The surface this nanobody covers on its target, a glutaredoxin domain-containing protein from unclassified Gammaproteobacteria, combines a partly hydrophobic helix face with loops rich in charged side chains.

Target sequence: MSLKRKLKRVKKVTKKQNSSLIYTVYSKKNCSFCDRAITLLEDLNHQVIVKKIDEDIAHFTEMREKAPAMRTMPVIFENNDLIGGYSDLINSLEHE

Starting nanobody: EVQLVESGGGLVQPGGSLRLSCAASGSIVEISTKAWYRQAPGKGRELVAGIDFFGRINYADSVKGRFTISRDNAKNTLYLQMNSLRPEDTAVYYCAFDLFGGGYGDEADYWGQGTLVTVSS

Residues are numbered sequentially along each chain, not by an antibody scheme. All structures and mutation effects here are computed predictions, not measurements.

The target's helix presents I57, F60, M63 and R64, while its loops supply K28 to N30, I53, D54 and M70 to M73. The nanobody's CDR1 and CDR2 meet the helix and R71, and its CDR3 spans helix and loops. Each variant is made from and compared with the working design, the best so far.

What happens with I31E in the binder's CDR1?

Result: The variant is predicted to bind far worse. I31 rests against the target's I57 and F60, and with glutamate there the binder has no reliable placement. A likely reason is the cost of pressing a charge against hydrophobic side chains.

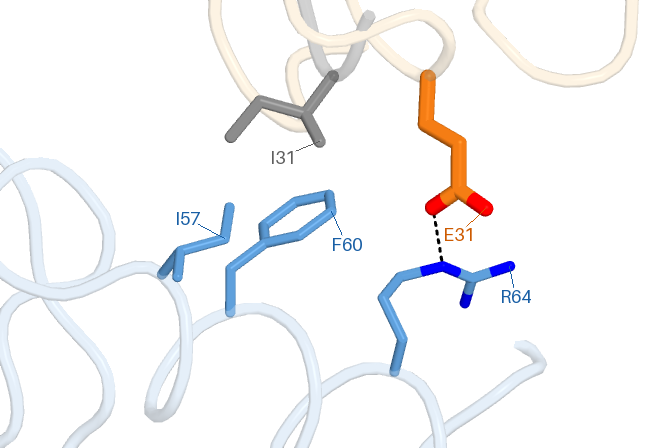
I31E is shown near target I57, F60 and R64, with the old side chain gray, the new one orange and target residues blue. These views use one predicted model apiece and draw its polar contacts as dashes; the description keeps to bonds found in a majority of the models.

How does F54K in CDR2 fare?

Result: It is predicted to weaken binding greatly. The binder's F54 lies against target R64 and R71, whereas the lysine variant cannot be positioned with confidence. Aromatic rings pack well on arginine, while lysine would probably be repelled by it.

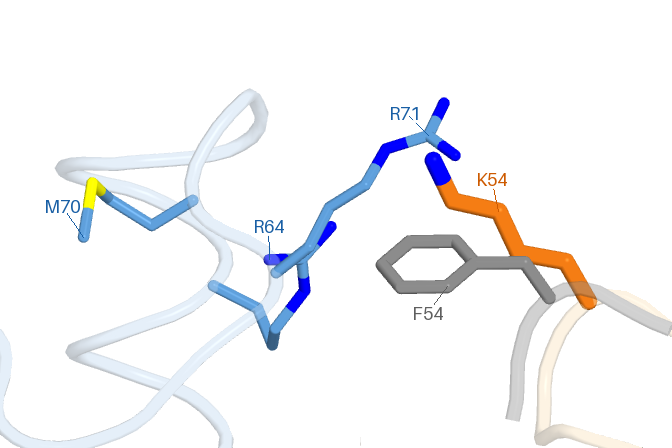
F54K, laid onto the earlier design's pose, is shown with target R64, M70 and R71.

What does Y110L in CDR3 do?

Result: Predicted binding is much weaker. The tyrosine leans on target K29, and no dependable arrangement of the complex emerges with leucine. The smaller, branched side chain may be a poor substitute for a flat ring alongside lysine.

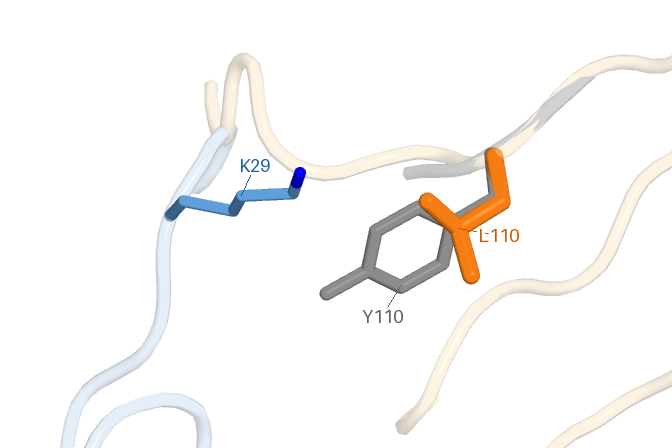
Y110L, overlaid on the earlier design's pose, is shown beside target K29.

What about R56D/L99I, in CDR2 and CDR3?

Result: The pair is predicted to bind better and joins the working design. Binder R56 sits close to the like-charged target R71, and aspartate turns that encounter into a salt bridge. I99 keeps the leucine's contacts with target K28 and D54 and adds K29 and I53. Either mutation could help, and neither is tested alone.

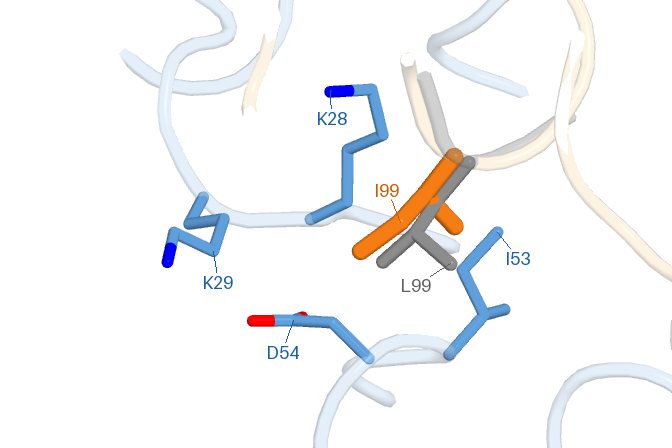
L99I is shown among target K28, K29, I53 and D54.

What is the effect of N58K in CDR2?

Result: Predicted binding is about the same, and the mutation is not kept. Neither asparagine nor lysine makes lasting contact with the target, which may be why the added charge matters little.

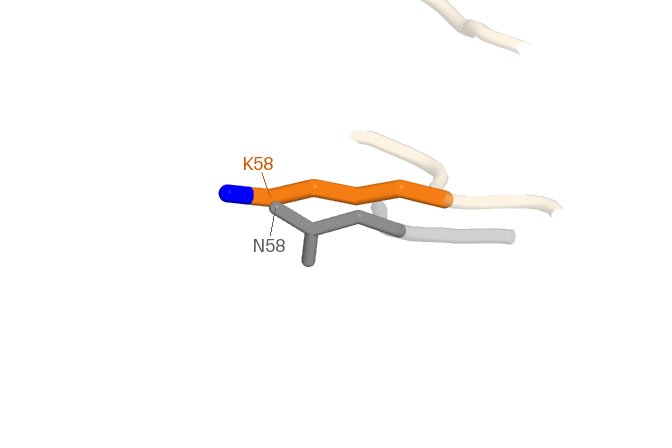
N58K is shown with no target residue near enough to draw.

How does I28L in CDR1 compare?

Result: This mutation is predicted to strengthen binding and is carried forward. The isoleucine has no stable partner on the target, but leucine packs against D54. The two are the same size, so branching farther from the backbone probably lets leucine reach the surface.

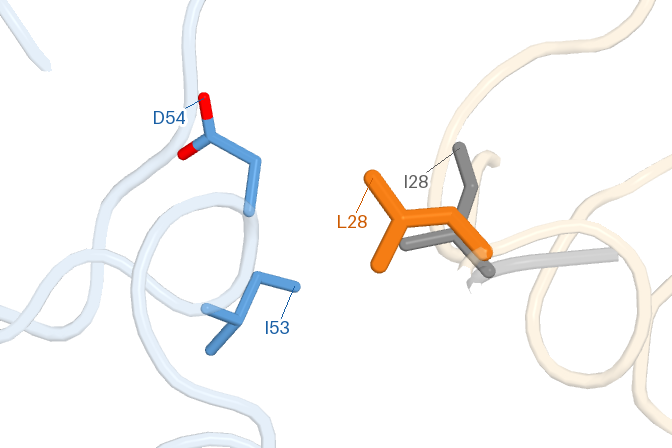
I28L is shown next to target I53 and D54.

What follows from F100N/D109E, both in CDR3?

Result: The variant is predicted to bind far worse. Binder F100 nestles among target F60, M63, R64, R71, T72 and M73. D109 forms a salt bridge with target K28, packs against K29 and hydrogen-bonds to N30. With both replaced, the binder's position is uncertain. Asparagine probably cannot fill the ring's space, and glutamate may overreach, but this variant cannot separate the two effects.

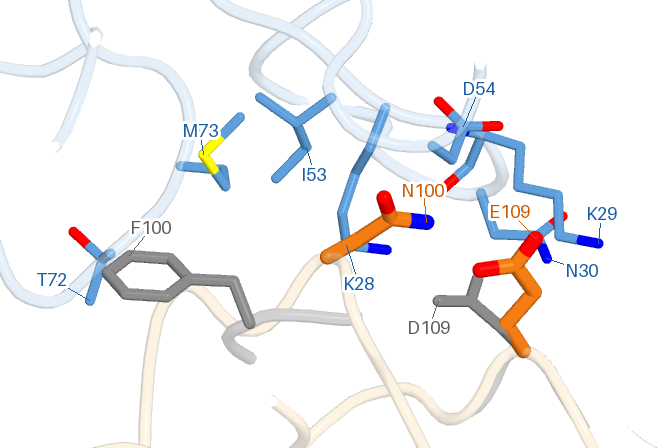
F100N/D109E, laid onto the earlier design's pose, is shown with target K28, K29, N30, I53, D54, T72 and M73.

And F54E/D109L, in CDR2 and CDR3?

Result: Together they are predicted to weaken binding sharply, and no trustworthy pose is found. Glutamate might seem to suit target R64 and R71, but it gives up the ring that lies against them. Leucine cannot reproduce the aspartate's polar bonds to target K28 and N30. Either loss, or both, could be responsible.

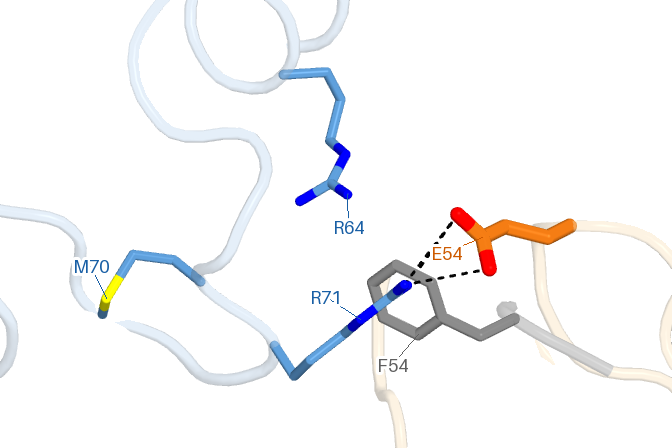
F54E is shown with target R64, M70 and R71.

What does N58K do now that the working design carries L28?

Result: Again predicted binding hardly changes, so N58 stays. As before, neither side chain engages the target steadily.

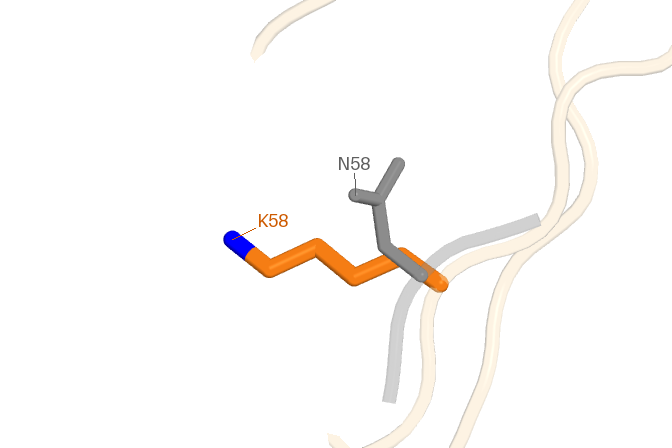
N58K is shown without target residues, none being close enough to draw.

How does G102A/G105S in CDR3 turn out?

Result: It is predicted to bind better, and both mutations enter the working design. Binder G102, which initially shares a backbone hydrogen bond with target R71, by now only grazes R71 and T72. Alanine settles against T72, while position 105 has no regular contact as glycine or serine. The new packing may help, as may a stiffer loop with fewer glycines, but neither mutation can be credited alone.

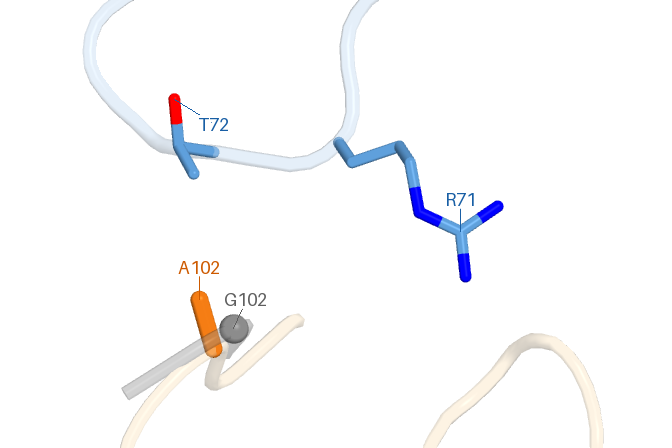
G102A is shown beside target R71 and T72.

What about G103D in the same loop?

Result: Binding is predicted to weaken. Neither residue holds a contact with the target, so the contacts do not explain the loss. The loop may need glycine's flexibility here.

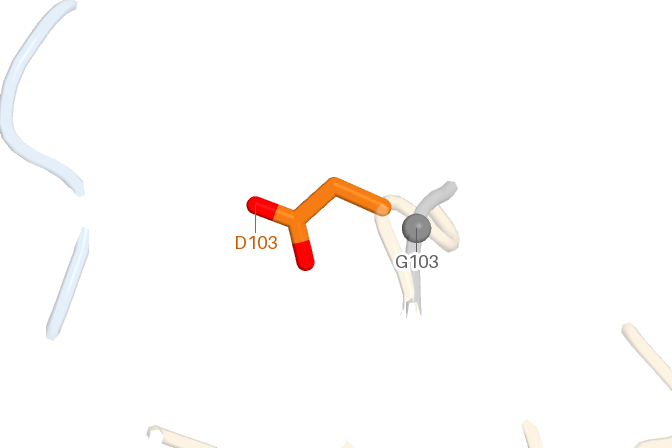
G103D is shown with no target residue in drawing range.

What comes of reversing a CDR1 charge with E30R?

Result: The variant is predicted to bind worse. Neither side chain touches the target consistently, leaving the cause unclear. Longer-range repulsion from the target's many basic residues is one possibility.

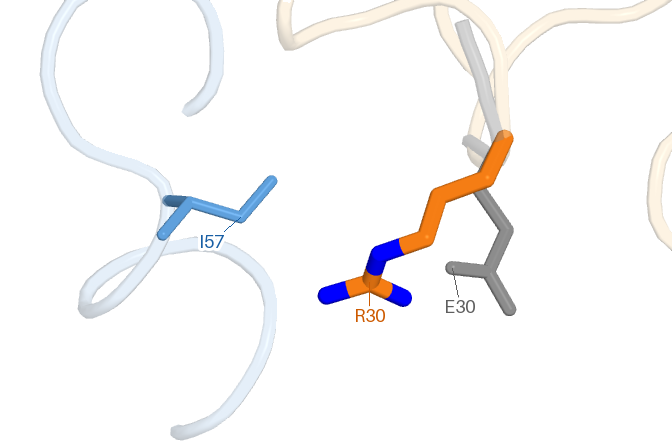
E30R is shown near target I57.

What does D109E do by itself?

Result: It is predicted to weaken binding greatly. Glutamate still lies against target K29 and N30, but loses the salt bridge to K28 and the hydrogen bond to N30, and brings its charge near the target's acidic D54. Binder Y110 also loses its packing and hydrogen bond with K29. One extra methylene apparently misplaces the charge and disturbs the neighboring residue.

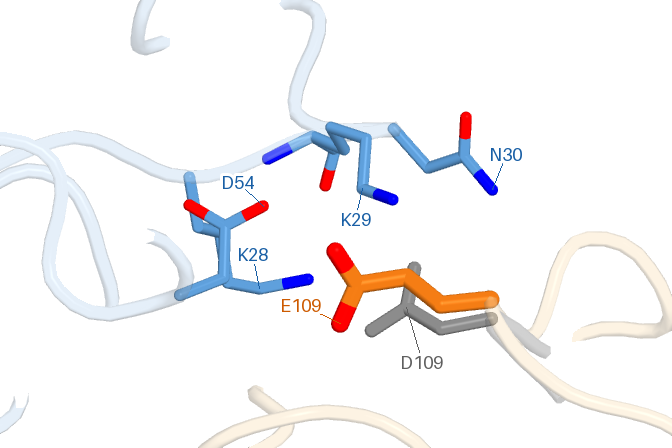
D109E is shown with target K28, K29, N30 and D54.

How does the combination E30R/N58K behave?

Result: The pair is predicted to bind worse. Binder R30 just brushes target I57, and K58 still finds no steady partner. The single variants point to E30R as the likelier cause, though the contacts offer little explanation.

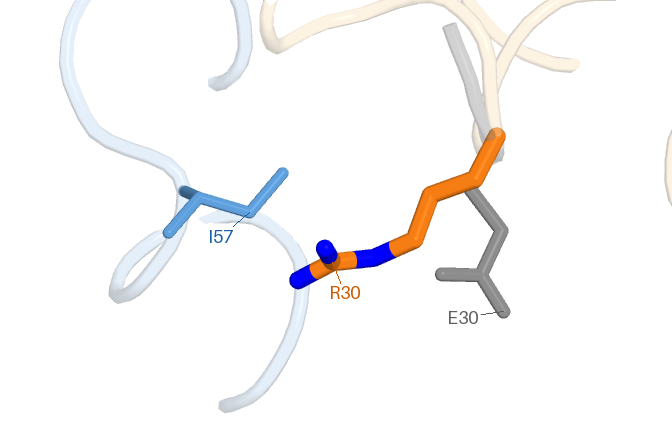
E30R is shown alongside target I57.

What happens with F54S/E107D, in CDR2 and CDR3?

Result: Much weaker binding is predicted. Serine hydrogen-bonds to target R71 in place of the ring's packing on R64 and R71, and position 107 loses a faint touch on target N30. Binder F100 gains contact with target I53, but the binder's F53, D56 and Y110 lose their respective interactions with F60, R71 and K29. The earlier changes at position 54 suggest that the missing ring matters, although E107D may contribute.

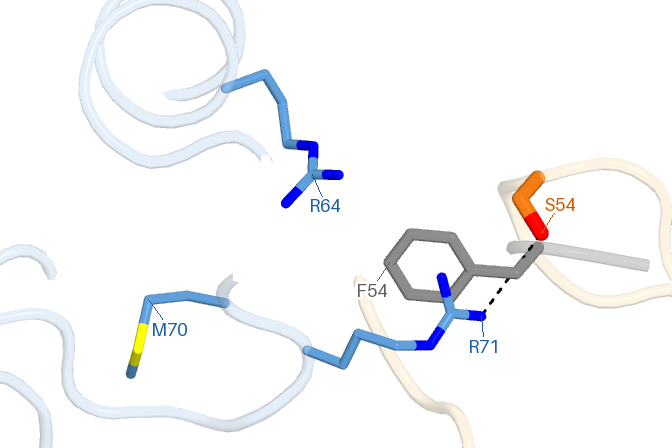
F54S is shown with target R64, M70 and R71.

What is the outcome of F53R/F100W, in CDR2 and CDR3?

Result: This variant is predicted to bind far worse. Position 53 trades packing against target F60 for a hydrogen bond to the backbone of R71. Tryptophan keeps target F60, R64 and M73 and reaches I53, but leaves M63, R71 and T72. Binder L28 picks up target I57, while F54 parts from R64, I99 parts from I53 and the D56 salt bridge to R71 breaks. The larger ring, the new charge or both may shift the whole interface.

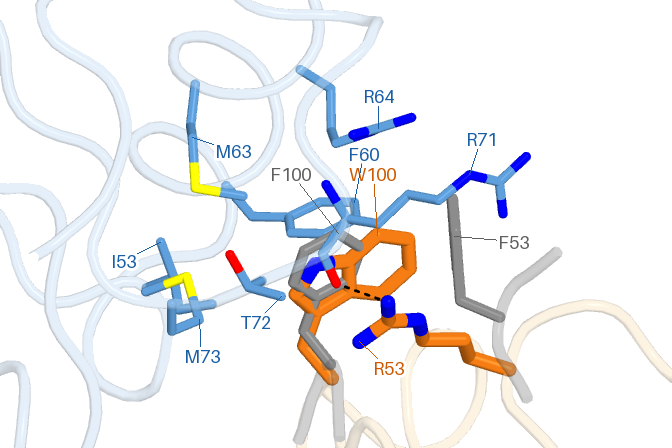
F53R/F100W is shown among target I53, F60, M63, R64, R71, T72 and M73.

The best design overall carries I28L/R56D/L99I/G102A/G105S. It is predicted to bind far better than the starting nanobody, with a confidently modelled interface.

Final sequence: EVQLVESGGGLVQPGGSLRLSCAASGSLVEISTKAWYRQAPGKGRELVAGIDFFGDINYADSVKGRFTISRDNAKNTLYLQMNSLRPEDTAVYYCAFDIFGAGYSDEADYWGQGTLVTVSS

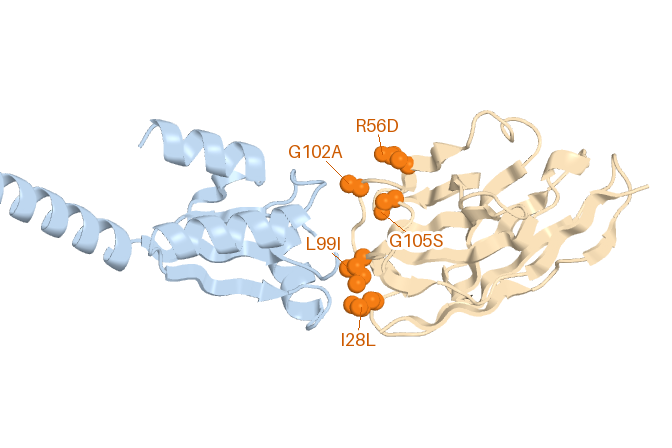
The final complex is shown with the target pale blue, the binder pale orange and side chains that differ from the start as orange spheres.

What does this target want from a binder?

The predictions favor hydrophobic and aromatic cover for the helix and adjoining loop: binder I31 and F53 on target F60, F54 against R64 and R71, and F100 among F60, M63, M73 and their neighbors. At the target's K28 to N30 loop, they favor aspartates at binder positions 98 and 109, both paired with K28, and tyrosine at 110 against K29.

Around this core, they favor leucine at 28 against target D54. Aspartate at 56 facing target R71 is favored together with isoleucine at 99, as is alanine at 102 on target T72 together with serine at 105.

The predictions argue against putting a charge at binder position 31, removing the rings at 54 or 110, lengthening D109, and introducing E30R or G103D. F53 and F100 also seem best retained, although they are changed only in double variants. Even a conservative substitution needs checking, because side-chain length and shape appear to matter here alongside charge.